# A minibinder against ribonuclease P protein component 2

This site asks a binder to do two kinds of chemistry at once. Its helices expose leucine, alanine and aromatic side chains, while arginines stand among them and along the neighboring strands. A partner has to cover the nonpolar surface without leaving those charges buried and unpaired.

The target is ribonuclease P protein component 2 from a Candidatus Bathyarchaeota archaeon: MSPRASGGYEMPVHRKRRRYLKFWIRGDDAFSVKEVADAIQRSVLTLYGVHWLSAIEPNLIEFDEDSQSGILRCNHSHLREMRASLAFITSIGESKAAIRVERVSGTIRSLKRGEETA

The starting design is an 83-residue minibinder: GIEEEEYTLEELEAMGYDVVPLKNVNKDLYYINPFGEEVELPLDEDNESVYVILPKIDEDEDDVEEEPAFIGYKKGDIVTVYR

This is the structural model for those sequences.
């Protein structure tokens, strides 16, 4: 029996864990889901490059064009880079806009809290 | 107003910020600060690295009022921050 294991303990780190960011867009114009997704991807590419885009895995899960709010998913280990990329956005399309993160959670259910069901 | 302040990275983290390095920034980048002003990033030869400084977010809590993000410019051990 080995009294020591390399690395201490074995966690199931092979599973990709995700983080979900509830956000809304601050600006005078309304944007389509495609424009928002493109702006997010472009910011990640600008700040971190194509290799990091793959690691961060930004994925726009939901976007409500009427409320200009949505849910973005990313890799849990790169939440900081995802937040930095969102904070750096100054325009979407050709209009000034900012993305404001309201809430971060490991589940979509927790992001949608405020609706209690029996 | 805009104020210039100096901190170490360790001090910024102790103050409750996530200090996130940028990896692929060039000198022609602009960003709009929380006051709506375009700010040219001073990425000249004297700055070694640039950081986005973000208030920490506690997961699964409402973020009623998040402080604005800001930019820090590091040379040596000192990060110069404009607020």
């Amino acid at each position: 029996m080995s009294p020591r294991a390399s690395g201490g303990y074995e966690m199931p780190v092979h599973r990709k864990r995700r983080r979900y960011l509830k956000f809304w867009i601050r600006g005078d114009d309304a944007f389509s889901v495609k424009e928002v997704a493109d702006a997010i991807q472009r910011s990640v590419l600008t700040l971190y490059g194509v290799h990091w885009l793959s690691a961060i895995e930004p994925n726009l899960i939901e976007f409500d064009e009427d409320s200009q709010s949505g849910i973005l998913r990313c890799n849990h280990s790169h939440l900081r880079e995802m937040r930095a990329s969102l904070a750096f956005i100054t325009s979407i399309g050709e209009s000034k806009a900012a993305i404001r993160v309201e809430r971060v959670s490991g589940t979509i259910r927790s992001l949608k809290r405020g609706e209690e069901t029996a | 107003g805009i104020e210039e302040e100096e901190y170490t990275l360790e001090e910024l983290e102790a103050m409750g910020y996530d200090v996130v390095p940028l990896k692929n920034v060039n000198k022609d980048l602009y960003y709009i600060n929380p006051f709506g002003e375009e700010v040219e990033l001073p990425l000249d030869e004297d700055n070694e690295s640039v950081y986005v400084i973000l208030p920490k977010i506690d997961e699964d809590e409402d973020d009623v009022e998040e402080e604005p993000a800001f930019i820090g410019y590091k040379k040596g051990d000192i990060v110069t921050v404009y607020r």

All structures and binding outcomes here are computed, with no experimental measurements behind them. In each round, a script picks mutations and applies them to the current lead.

At the outset, binder residues 20 to 24 lie across the target's helices, reaching Leu47, Tyr48, Ala84 and Phe88. The binder's Asp18, Leu54, Pro55, Ile57 and Glu66 gather around target Arg83, and its Glu59 pairs with target Arg19.

## The helical face and its arginines

Round 1 combines K23N, L54I, D62E and E66R, and the predicted effect on binding is detrimental. The variant cannot be placed reliably on the target, so we have only the old contacts to reason from. Binder Glu66 forms a salt bridge with target Arg83, and an arginine there would turn attraction into repulsion. That is a plausible cause, but the mutations also disturb Lys23, which lies against target Tyr48 and Trp52, and Leu54, against target Arg83 and Ala84.

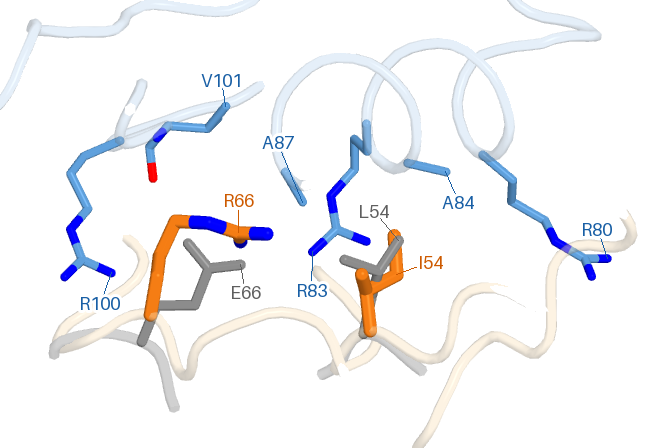
E66R and L54I near target Arg80, Arg83, Ala84 and Arg100, with old side chains in gray, new ones in orange and target residues in blue. Here and below, any dashes link polar atoms that lie close in one sampled model; the text counts only contacts that most of the models share.

In round 2, V19D and E65D lower predicted binding and leave the binding mode uncertain. The contacts explain little: binder Val19 only grazes target Arg80, and Glu65 has no steady partner. Aspartate suits a β-strand much less than valine does, so the cost may lie in the binder's second strand.

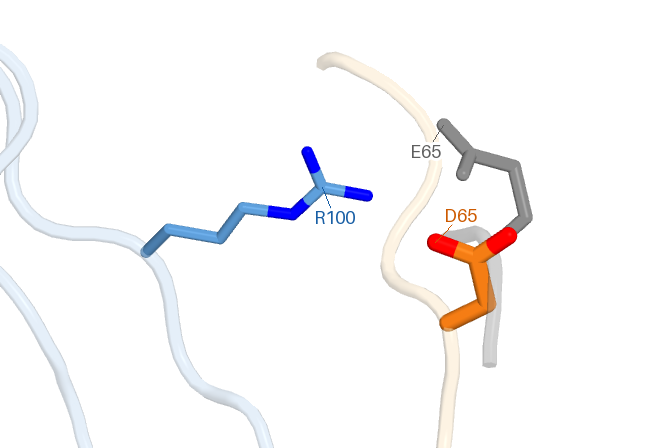
E65D near target Arg100, with the variant superimposed on the earlier pose.

Round 3 tests L22M, L41A, I57A and E65L, and this variant is expected to bind less strongly than the current lead. No dependable complex emerges. In the lead, Leu22 touches target Leu47 and Phe88, Leu41 shares that phenylalanine, and Ile57 rests on target Arg83 and Val104. Two truncations to alanine and a more flexible methionine probably thin this nonpolar packing, though their shares cannot be separated.

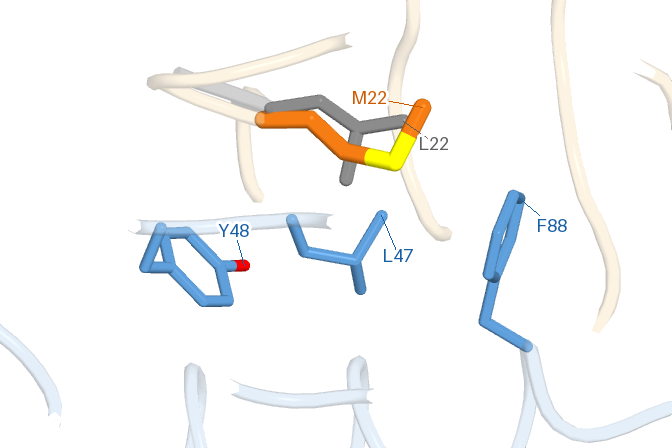
L22M beside target Leu47, Tyr48 and Phe88.

## Around target Glu102 and Arg83

Round 4 puts D63Q on the binder, and predicted binding goes up. Asp63 has no lasting contact, whereas Gln63 lies against target Glu102 and makes a main-chain hydrogen bond with it. Since that bond uses neither side chain, the likely explanation is that removing a negative charge lets the loop approach an acidic spot on the target strand. The gain comes even though binder Asp62 now sits near the same glutamate. This variant becomes the current lead.

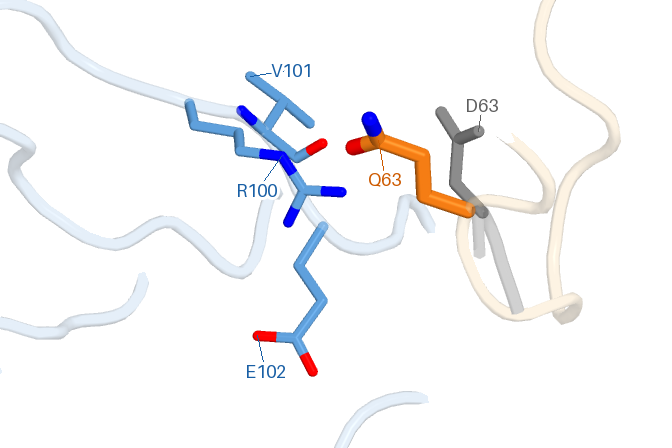
D63Q alongside target Arg100, Val101 and Glu102.

The modelled effect of E38L and L54A in round 5 is strongly detrimental, and the binder's position becomes unreliable. Its Glu38 merely brushes target Thr90 and Lys96, while Leu54, on the third strand, leans on target Arg83. An arginine's methylene groups offer a useful packing surface that alanine may be too short to reach, although E38L could also contribute.

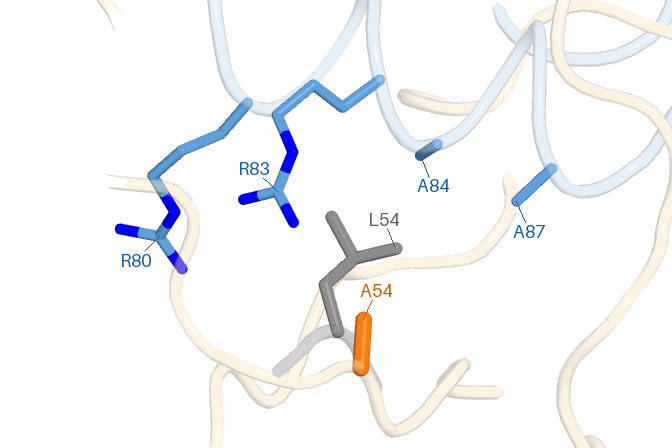
L54A superimposed on the earlier pose, near target Arg80, Arg83, Ala84 and Ala87.

In round 6, P55S keeps predicted binding steady. The binder's hydrogen bond to target Arg83 comes from the backbone here, and serine preserves it. Elsewhere, binder Ile57 picks up target Val101, while binder Asn24 loses its hydrogen bond to target Thr46. The lead keeps its proline.

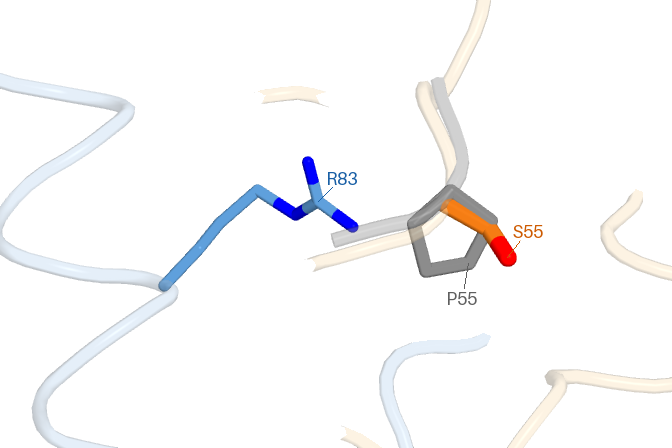
P55S next to target Arg83.

## The binder's loops and second strand

Round 7 brings L29P, I57L, E61D and F70M, and the variant is predicted to bind far less strongly than the current lead. It has no trustworthy docked structure. In the lead, Leu29 covers target Leu47 and Phe88, and Ile57 spans target Arg83 and Val104; Glu61 and Phe70 make little or no contact. Proline could distort its loop, leucine branches differently from isoleucine, and replacing Phe70 could unsettle the fourth strand.

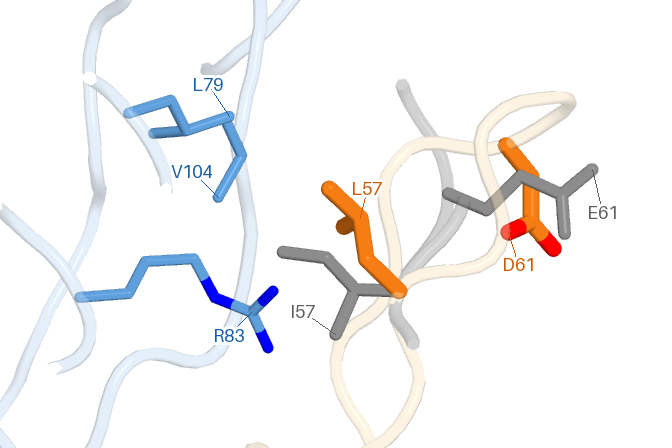
I57L and E61D with target Leu79, Arg83 and Val104.

Round 8 makes I32F alone, and computed binding falls sharply. Ile32 sits in a binder loop against target Thr90. The new complex is too uncertain to inspect, but a rigid aromatic ring may simply not fit this space, however hydrophobic it is.

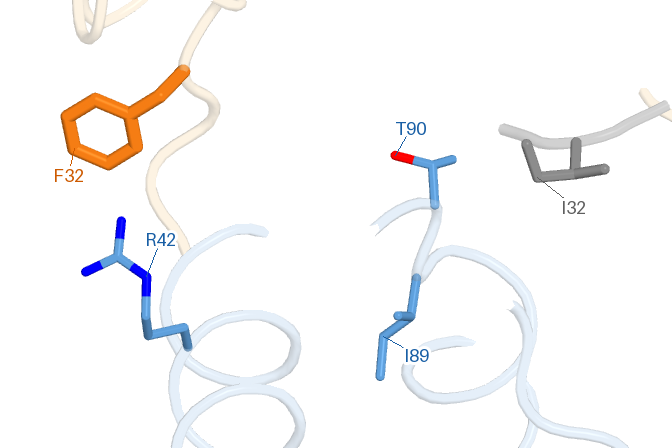
I32F superimposed on the earlier pose, near target Arg42, Ile89 and Thr90.

In round 9, the predicted effect of V19R, V20N, L22W and E61Q is severely detrimental, with no convincing placement of the binder. The lead's Val19 hydrogen-bonds through its backbone to target Arg80, and Val20 nestles among target Arg80, Glu81 and Ala84. Asparagine would bring a polar amide into that niche, while tryptophan could crowd the contact that binder Leu22 makes with target Leu47 and Phe88. Neither explanation is tested alone.

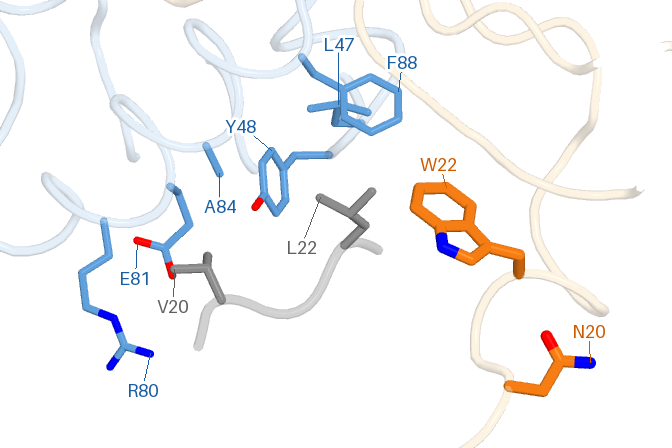
L22W and V20N superimposed on the earlier pose, with target Leu47, Tyr48, Arg80, Ala84 and Phe88.

## Around target Arg19 and Val104

In round 10, V20A, L29Q, E59F and E61A lower predicted binding. Binder Ala20 keeps target Arg80 but no longer reaches Glu81 or Ala84, and binder Gln29 leaves target Leu47 and only skims Phe88. The new Phe59 packs against target Arg19, Leu79, Val104 and Ser105, at the price of the Arg19 salt bridge, while Ala61 has no steady partner. The bridge from binder Asp18 to target Arg83 also goes, as do binder Asn24's contacts with target Thr46 and Tyr48. The added aromatic surface apparently cannot repay these losses.

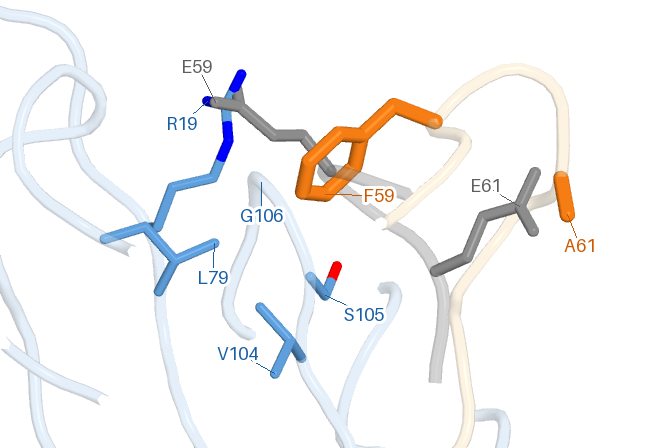
E59F and E61A near target Arg19, Leu79, Val104 and Ser105, with the old binder superimposed on the new pose.

Round 11 isolates I57T, and the variant is expected to bind much more weakly than the current lead. Threonine retains the β-branch but is shorter and carries a hydroxyl. No reliable pose shows what it does, but the inference is that target Val104 and the stem of Arg83 need a larger, fully nonpolar partner.

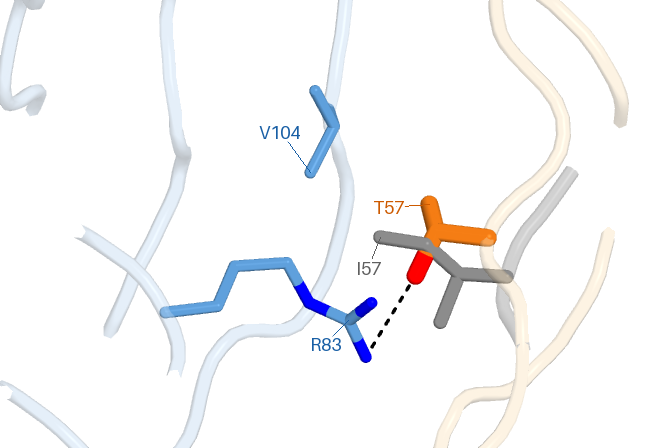
I57T beside target Arg83 and Val104.

With E59Y on the binder in round 12, predicted binding is far down and the complex is poorly defined. Glu59 lies against target Arg19 and Val104 and pairs with the arginine's charge. Tyrosine, like phenylalanine in round 10, cannot form that salt bridge, which suggests that the charge matters. The contacts do not explain why this variant fares worse than that one.

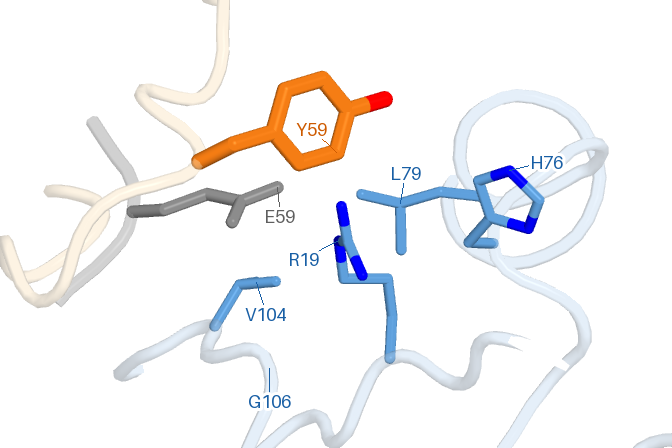
E59Y among target Arg19, His76, Leu79 and Val104.

The computed effect of Y30L and E61F in round 13 is unfavorable. Binder Phe61 settles against target Arg103, which the glutamate hardly reaches, but Leu30 gives up the tyrosine's contact with target Thr90. The main-chain bond between binder Asp60 and target Val104 disappears, along with binder Glu59's packing on target Arg19 and binder Asn24's bond to target Thr46. The loop may be accommodating the ring at its neighbors' expense.

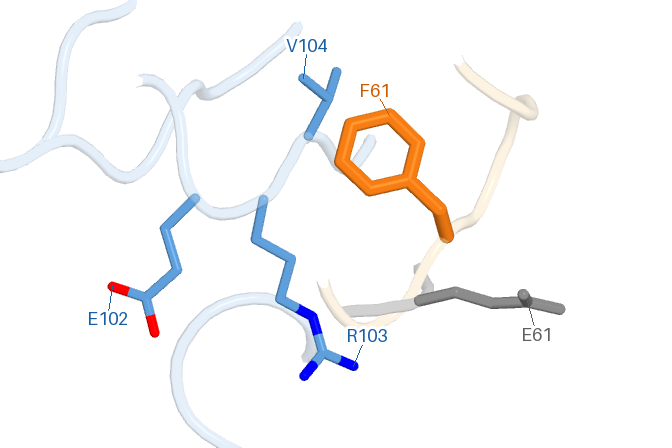
E61F alongside target Glu102, Arg103 and Val104.

## The target's Leu47 patch and the interface rim

In round 14, N26P and E65Y raise predicted binding. Binder Asn26 has no steady partner, whereas Pro26 rests on target Leu47. Proline supplies a small nonpolar ring and may also stiffen the loop. Neither residue at binder position 65 holds a contact at this stage, so the proline is the more visible explanation, though the pair is never separated. Both are carried forward.

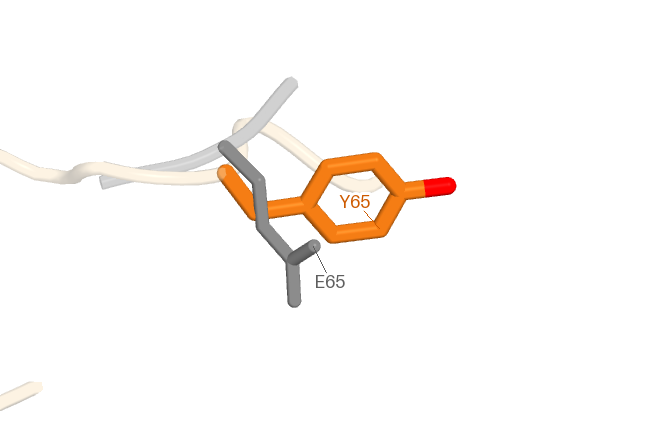
E65Y, with no target residue close enough to be drawn.

Round 15 assesses K23L with G36E, and the variant is predicted to bind more strongly than the current lead. Leu23 keeps the lysine's main-chain bond to target Leu47 and its packing on target Tyr48 and Trp52, where an uncharged side chain may suit the rings better. Binder position 36 stays out of contact, but nearby Pro34 now meets target Thr90 and Ala98, and binder Pro26 extends to target Thr46. In exchange, binder Ile32 and Ile71 let go of target Thr90 and Phe88, respectively. Both mutations join the lead.

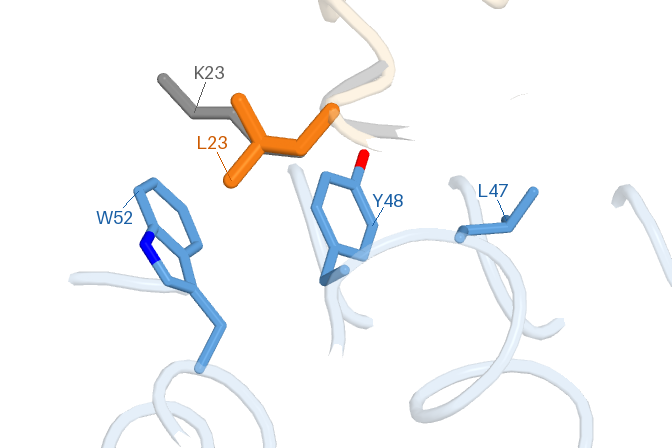
K23L with target Leu47, Tyr48 and Trp52.

Round 16 places L29F and Y31Q on the binder, and modelled binding is flat. Phe29 loses the leucine's contact with target Phe88, while position 31 only grazes target Thr90 in either form. The leucine's contact therefore seems dispensable in this background. Neither mutation is kept.

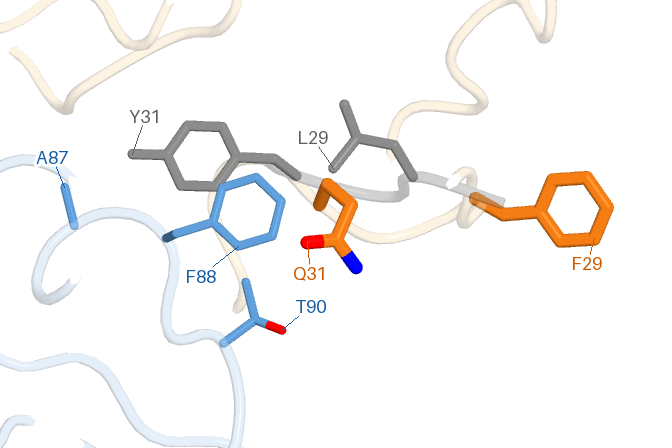
Y31Q and L29F near target Ala87, Phe88 and Thr90.

## The binder's periphery and third strand

The predicted effect of I2V in round 17 is neutral. Neither side chain makes a steady target contact from the binder's N-terminal loop, so one carbon fewer presumably matters little. The lead retains Ile2.

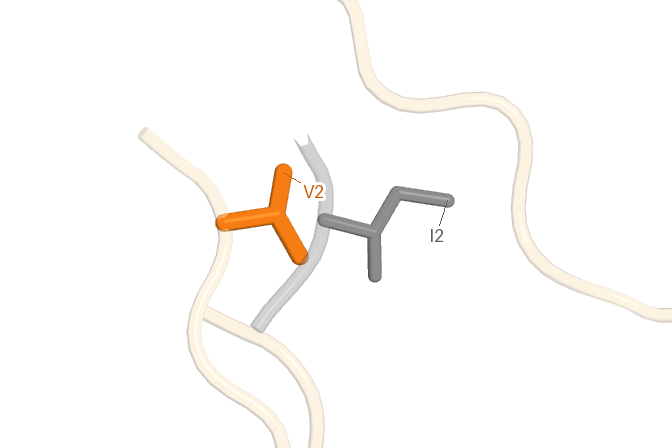
I2V, with no target residue near enough to show.

In round 18, K27Y, E38N, D44S and L54I raise predicted binding, and all four are kept. Binder positions 27, 38 and 44 have no stable target contact before or after. Ile54 stays on target Arg83 but drops the leucine's contact with target Ala84, and binder Asp60 gains a backbone hydrogen bond to target Arg103. Isoleucine's preference for strands might help, but the contacts do not identify which mutation is responsible.

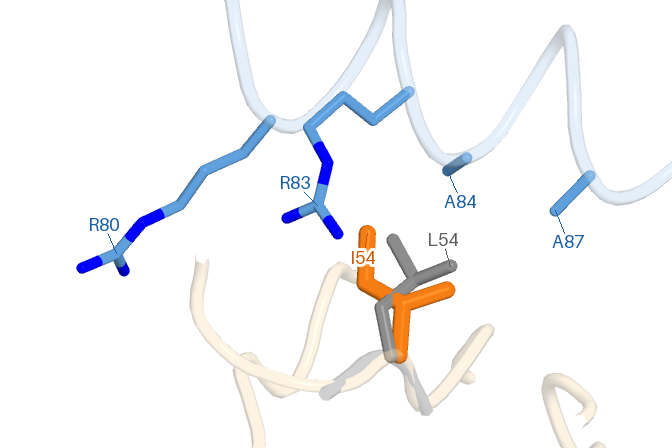
L54I near target Arg80, Arg83, Ala84 and Ala87.

## The whole interface

The round 18 design is the best overall and is predicted to bind far better than the start. It carries K23L, N26P, K27Y, G36E, E38N, D44S, L54I, D63Q and E65Y.

Its sequence is: GIEEEEYTLEELEAMGYDVVPLLNVPYDLYYINPFEENVELPLSEDNESVYVIIPKIDEDEDQVYEEPAFIGYKKGDIVTVYR

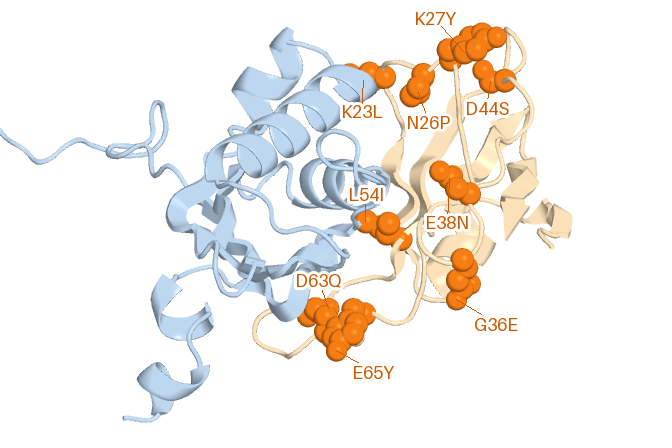
The final complex, with the target in pale blue, the binder in pale orange and side chains that differ from the start as orange spheres.

Over the target's helices, the predictions favor compact nonpolar side chains. The binder sets Val20 against target Ala84, Leu22 and Pro26 against target Leu47, and Leu23 against target Tyr48 and Trp52, with backbone hydrogen bonds securing the segment. Beside it, binder Ile32 meets target Phe88, and binder Pro34 and Phe35 cover the surface around target Ala98, although those last two are never mutated.

Around the target's arginines, the predictions favor aliphatic packing together with acidic partners. Binder Ile54 and Ile57 lie on target Arg83, binder Asp18 pairs with target Arg80 and Arg83, and binder Glu59 with target Arg19. The binder's Asp60 and a neutral Gln63 make main-chain bonds to target Val104 and Glu102, respectively.

The single mutations give the firmest guidance. For predicted binding, keep isoleucine at binder positions 32 and 57, glutamate at 59 and glutamine at 63. Avoid aromatic bulk at 32, a small polar residue at 57, a ring in place of the charge at 59, and an acid at 63 facing the target's Glu102.